The surface this nanobody covered was a mostly helical patch on a bacterial MalT-like TPR region domain-containing protein. Aromatic and leucine side chains lay exposed there among charged neighbors, offering both oily surface and partners for hydrogen bonds.

The target sequence: MARNNAERFYTPELYRLKGELLLQSNMVSTEEAEVCFRQALEIARKQQAKSLELRAALSVARLWQLQGKQEAARQILVATYRWFTEGFATLDLQDARALLEVLQ

The starting nanobody: QVQLVESGGGSVQAGGSLRLSCVASGDTSNIAVYGWFRQAPGKEREGVAALYRLGGTTYYADSVKGRFTVSLDNAKNTVYLQMNSLKPEDTALYYCAAVTYRRLLRDGNFEFEYWGQGTQVTVSA

All structures and binding effects described here were predicted by computation, not measured. Residues are numbered sequentially along each chain, not by an antibody scheme. Each round made replacements in the reference, the best binder up to that point.

At the outset, the binder's CDR1 and CDR2 loops and framework Phe37 gathered around target Phe9 and Tyr10, while CDR3 reached across target Leu14, Tyr15, Lys18 and Leu21.

## Round 1: positions 104 and 112

Changing leucine 104 to aspartate and phenylalanine 112 to isoleucine, both in CDR3, was computed to be unfavorable. The original side chains had rested on target Leu14 and Tyr10, respectively. The variant had no reliable pose, so its contacts were unknown. A charge beside leucine or the loss of an aromatic ring could each have been costly.

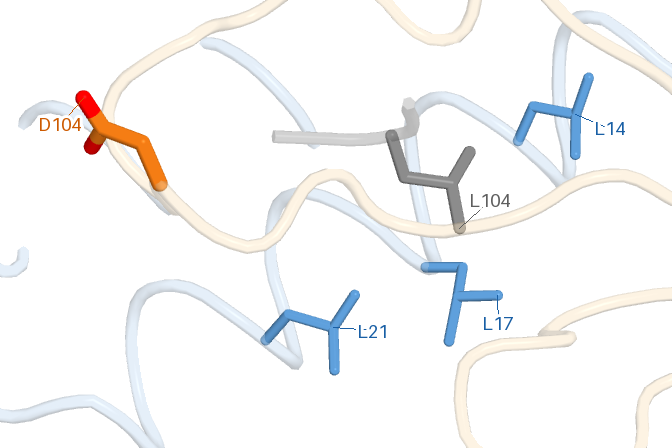
Leucine 104 to aspartate, overlaid on the earlier pose near target Leu14, Leu17 and Leu21, with the old side chain gray, the new one orange and target residues blue. Only one of the repeated predictions is pictured each time, with dashes for its possible hydrogen bonds; a bond that most other predictions lack is treated as absent in the text.

## Round 2: positions 52 and 104

With tyrosine 52 to phenylalanine in CDR2 and leucine 104 to isoleucine in CDR3, the modelled interaction got weaker. Binder Tyr52 had lain against target Leu17, and Leu104 against target Leu14. Both replacements were conservative, removing a hydroxyl and moving a branch, yet the variant could not be placed with confidence and the cause stayed unclear.

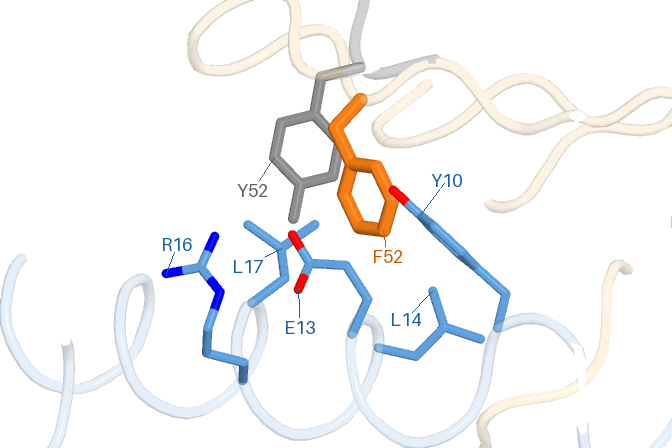
Tyrosine 52 to phenylalanine, overlaid on the earlier pose near target Tyr10, Glu13 and Leu17.

## Round 3: positions 104 and 110

Two CDR3 replacements, leucine 104 to glutamate and phenylalanine 110 to leucine, were computed to be strongly unfavorable. Both original residues had covered target Leu14, and Phe110 also met target Tyr15. No dependable pose emerged. Burying a carboxylate against a hydrocarbon side chain is expensive, which made the glutamate a plausible suspect.

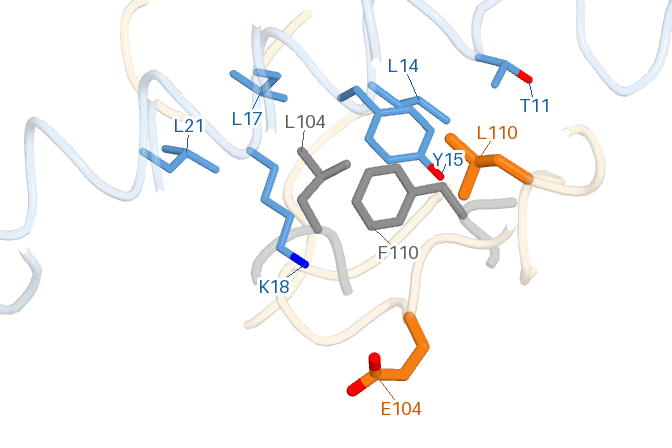
Leucine 104 to glutamate and phenylalanine 110 to leucine, with target Leu14, Tyr15 and Lys18.

## Round 4: positions 52 and 109

The modelled interaction became much stronger after tyrosine 52 to leucine in CDR2 and asparagine 109 to aspartate in CDR3. The leucine kept the contact with target Leu17, while Asp109 formed a hydrogen bond to target Tyr15 where asparagine had lacked a steady partner.

The framework also engaged: Phe37 met target Glu7, Glu46 met target Ala6, and Gly47 made a backbone-to-backbone hydrogen bond with that alanine. A smaller residue at 52 may have let the binder settle differently, though neither replacement was tested alone. This variant became the reference.

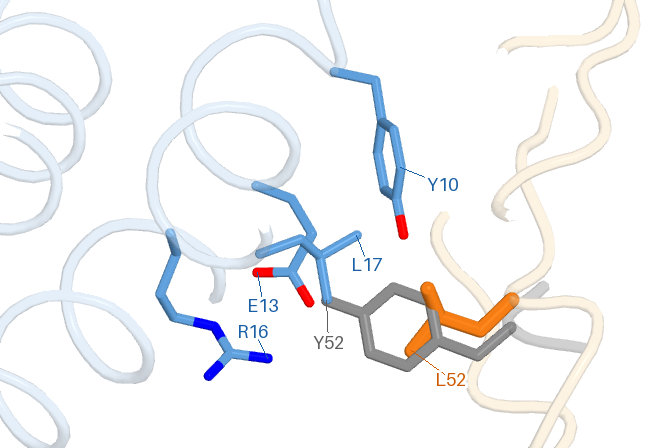
Tyrosine 52 to leucine, with target Tyr10, Glu13, Arg16 and Leu17.

## Round 5: positions 57 and 111

Threonine 57 to glycine in CDR2, paired with glutamate 111 to aspartate in CDR3, was computed to be favorable. Position 57 only grazed target Arg55 before and after, and neither acid at 111 had a lasting contact. Elsewhere, binder Glu44 reached target Asn4 and Leu104 reached target Leu17, so the benefit may have been indirect. Both replacements were carried forward.

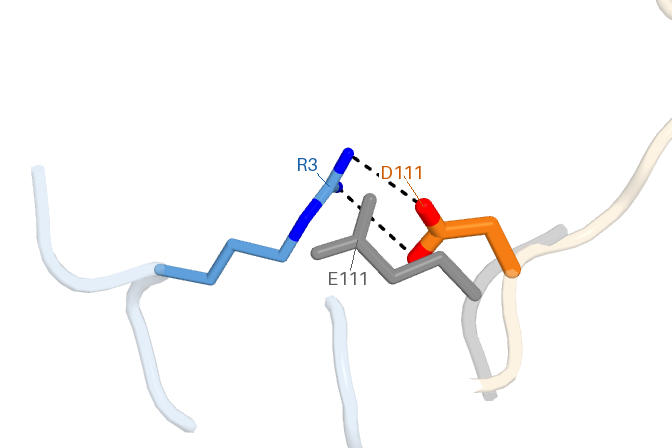
Glutamate 111 to aspartate, with target Arg3.

## Round 6: positions 59, 110 and 111

Tyrosine 59 to alanine in CDR2 came with phenylalanine 110 to leucine and aspartate 111 to asparagine in CDR3, and the modelled interaction weakened sharply. Binder Tyr59 had spanned target Phe9, Tyr10 and Leu52; alanine reached only Phe9. Leu110 retained target Leu14, Tyr15 and Lys18, and Asn111 merely brushed Leu14. The missing tyrosine ring was the likeliest cause.

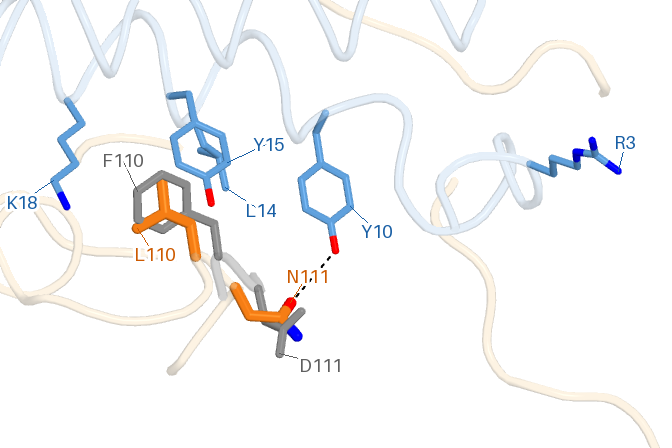
Phenylalanine 110 to leucine and aspartate 111 to asparagine, with target Leu14, Tyr15 and Lys18.

## Round 7: positions 57 and 104

A strongly unfavorable result was computed for glycine 57 to valine in CDR2 with leucine 104 to lysine in CDR3. Binder Leu104 had been nestled among target Leu14, Leu17 and Leu21, and the variant had no trustworthy pose. That oily patch probably suited a positive charge no better than a negative one, although valine could also have strained CDR2.

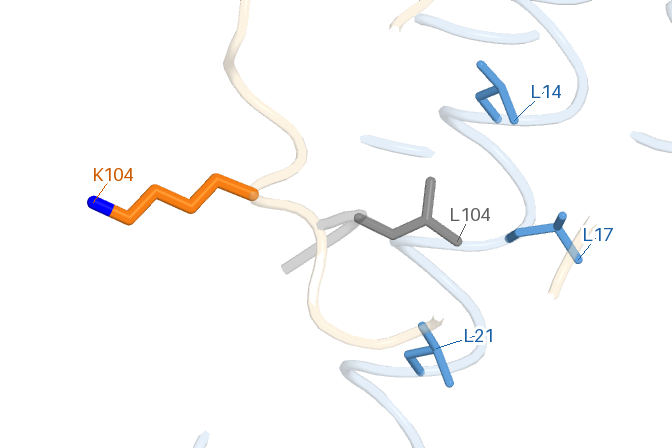
Leucine 104 to lysine, overlaid on the earlier pose near target Leu14, Leu17 and Leu21.

## Round 8: positions 58, 59 and 109

This round combined threonine 58 to glutamate and tyrosine 59 to isoleucine in CDR2 with aspartate 109 to glutamate in CDR3. The modelled interaction got much weaker. Position 58 lost its backbone hydrogen bond to target Arg55, despite the complementary charge. Ile59 kept the tyrosine's partners and added target Glu13, while position 109 went from skimming target Arg8 to no steady contact. Binder Val33 and Phe37 switched partners, suggesting a shifted fit around the target's rings.

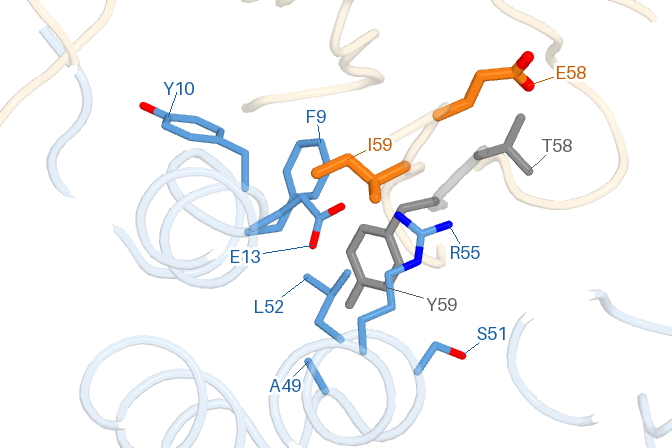
Threonine 58 to glutamate and tyrosine 59 to isoleucine, with target Phe9, Tyr10, Leu52 and Arg55.

## Round 9: positions 99, 101 and 110

Valine 99 to isoleucine, tyrosine 101 to arginine and phenylalanine 110 to proline, all in CDR3, together made the modelled interaction stronger. One carbon larger, Ile99 pressed on target Leu14, which valine had hardly reached. Arg101 kept the contact with target Leu21, presumably through its hydrocarbon stem. Pro110 held target Leu14 and Tyr15 but released Lys18, and may have stiffened the loop.

Binder Leu105 gained target Leu22 and Phe112 gained target Leu14, while Leu104 left target Leu17. All three replacements entered the reference.

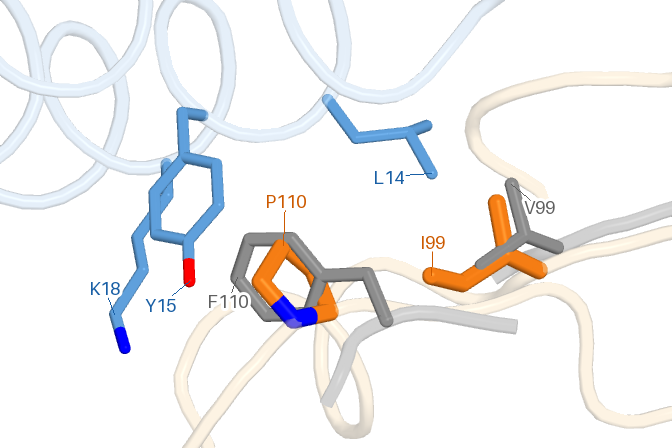
Valine 99 to isoleucine and phenylalanine 110 to proline, with target Leu14, Tyr15 and Lys18.

## Round 10: positions 59 and 107

Tyrosine 59 to methionine in CDR2 and aspartate 107 to glutamine in CDR3 were computed to be unfavorable. Methionine touched all the tyrosine's partners plus target Glu13, and position 107 stayed at the fringe of target Lys18. However, binder Phe37 slipped from target Phe9 to Tyr10, and a salt bridge between binder Arg45 and target Glu7 disappeared. A flexible chain may have positioned this region less well than a flat ring.

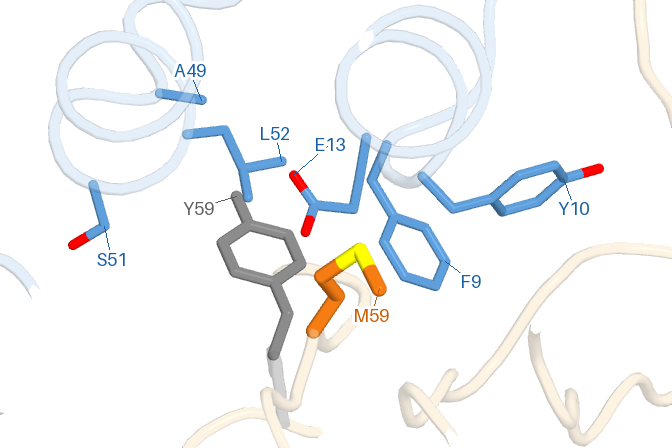
Tyrosine 59 to methionine, with target Phe9, Tyr10, Glu13 and Leu52.

## Round 11: positions 33, 109 and 111

After valine 33 to phenylalanine in CDR1, with aspartate 109 to asparagine and aspartate 111 to glutamate in CDR3, the modelled interaction was far weaker. Phe33 spread from target Tyr10 onto Glu13, Leu14 and Leu17. Asn109 kept the hydrogen bond to target Tyr15, and Glu111 had no steady partner. Meanwhile binder Ala50 lost target Tyr10 and Gly47 lost its bond to target Ala6, suggesting that the bulky ring displaced the binder.

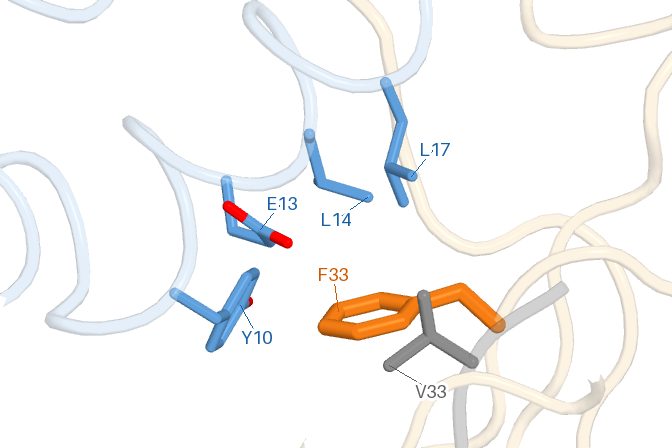
Valine 33 to phenylalanine, with target Tyr10, Glu13, Leu14 and Leu17.

## Round 12: positions 103, 106 and 107

Arginine 103 to serine, arginine 106 to aspartate and aspartate 107 to proline, all in CDR3, were computed to be roughly neutral. Position 103 remained uninvolved and 107 still only grazed target Lys18, though Ile99 lost target Leu14. Position 106 bonded to that lysine through its backbone, which probably explained why a charge reversal was tolerated. The reference stayed.

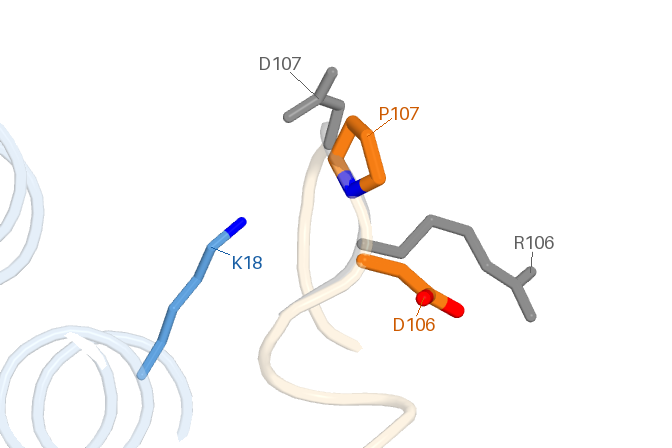
Arginine 106 to aspartate and aspartate 107 to proline, with target Lys18.

## Round 13: positions 104, 110 and 111

The modelled interaction hardly changed with leucine 104 to isoleucine, proline 110 to leucine and aspartate 111 to glutamate in CDR3. Ile104 traded target Leu14 for Leu17 and Lys18 while keeping Leu21. Leu110 added target Lys18, Glu111 made no lasting contact, and Asp109 lost its hydrogen bond. These sites seemed to accept other hydrophobic shapes in this setting, but the replacements were not kept.

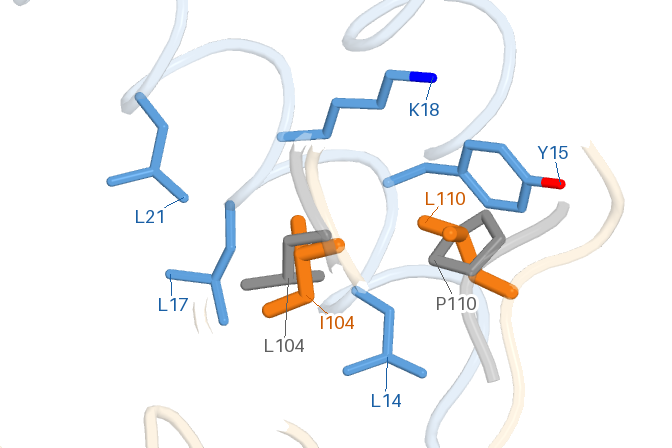
Leucine 104 to isoleucine and proline 110 to leucine, with target Leu14, Tyr15, Leu17, Lys18 and Leu21.

## Round 14: positions 106 and 109

Arginine 106 to aspartate and aspartate 109 to asparagine, both in CDR3, left the modelled interaction about level. The backbone bond to target Lys18 survived, and Asn109 both hydrogen-bonded to and leaned on target Tyr15. A negative charge at 109 therefore looked dispensable here, which also pointed toward Phe33 as the problem in round 11. The reference was unchanged.

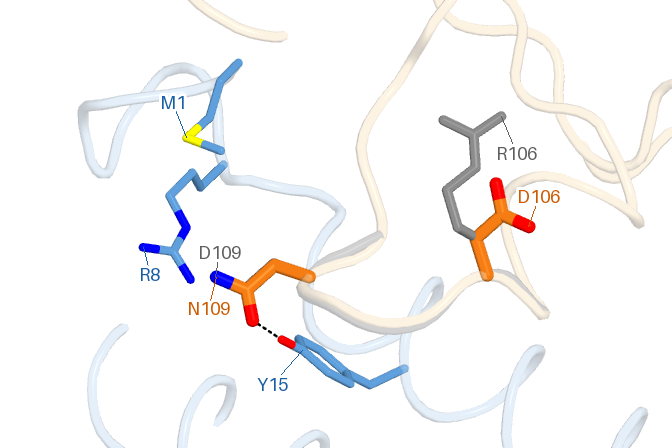
Arginine 106 to aspartate and aspartate 109 to asparagine, with target Arg8 and Tyr15.

## Round 15: positions 50, 59 and 111

Alanine 50 to leucine and tyrosine 59 to asparagine in CDR2, plus aspartate 111 to asparagine in CDR3, were computed to be highly unfavorable. Leu50 still met target Tyr10, but Asn59 kept only target Phe9, and Asn111 had no steady partner. Binder Val33 lost target Tyr10 and the Arg45 salt bridge broke. Lost coverage at 59 and crowding at 50 could both have contributed.

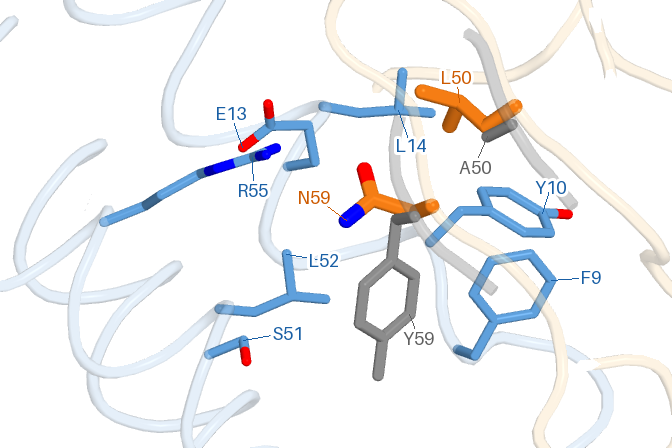
Alanine 50 to leucine and tyrosine 59 to asparagine, with target Phe9, Tyr10 and Leu52.

## Round 16: positions 52 and 110

Leucine 52 to isoleucine in CDR2 and proline 110 to glutamate in CDR3 weakened the modelled interaction greatly. Ile52 kept target Leu17 and added Glu13. Glu110 still lay on target Leu14 and Tyr15, putting a charge where only nonpolar residues had sat, a likely penalty. The Arg45 salt bridge was again lost, and the isoleucine's share of the damage could not be separated.

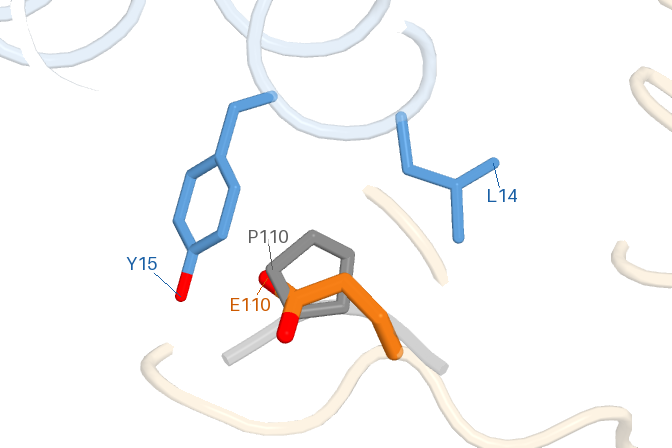
Proline 110 to glutamate, with target Leu14 and Tyr15.

## The resulting design

The best design was the reference from round 9, carrying Leu52, Gly57, Ile99, Arg101, Asp109, Pro110 and Asp111. Its modelled interaction was far stronger than the starting nanobody's, and its interface was predicted with confidence.

Its sequence: QVQLVESGGGSVQAGGSLRLSCVASGDTSNIAVYGWFRQAPGKEREGVAALLRLGGGTYYADSVKGRFTVSLDNAKNTVYLQMNSLKPEDTALYYCAAITRRRLLRDGDPDFEYWGQGTQVTVSA

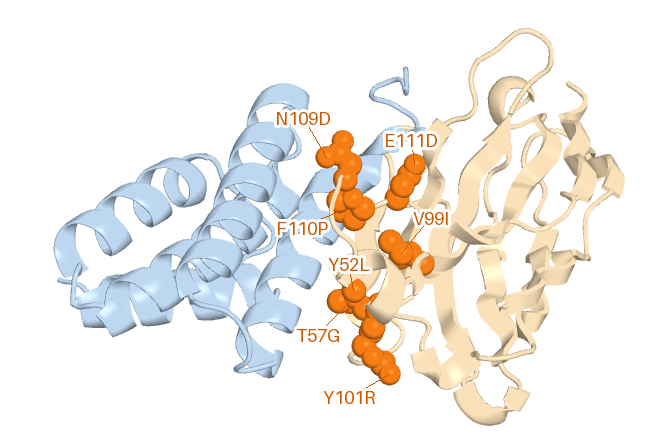
The whole final complex, with the target pale blue, the binder pale orange and side chains that differ from the start as orange spheres.

## What this target wants

Around target Phe9 and Tyr10, the predictions favored tyrosine at binder position 59, supported by Phe37, Phe112 and the small Val33 and Ala50. Along target Leu14, Tyr15, Leu17 and Leu21, they favored nonpolar side chains: leucine at 52, isoleucine at 99, leucine or isoleucine at 104, and proline or leucine at 110.

Polar contacts framed this core. The best model had backbone hydrogen bonds from binder Gly47 to target Ala6, Thr58 to target Arg55, and Arg106 and Gly108 to target Lys18. Binder Arg45 paired with target Glu7, and either aspartate or asparagine at 109 could bond to target Tyr15. Positions 103, 106 and 107 appeared tolerant.

The predictions argued against charges at 104 or 110, extra bulk at 33 or 50, and replacing Tyr59, although each was tried only alongside other replacements. They favored side chains that preserved the surrounding fit over those that simply touched more of the target.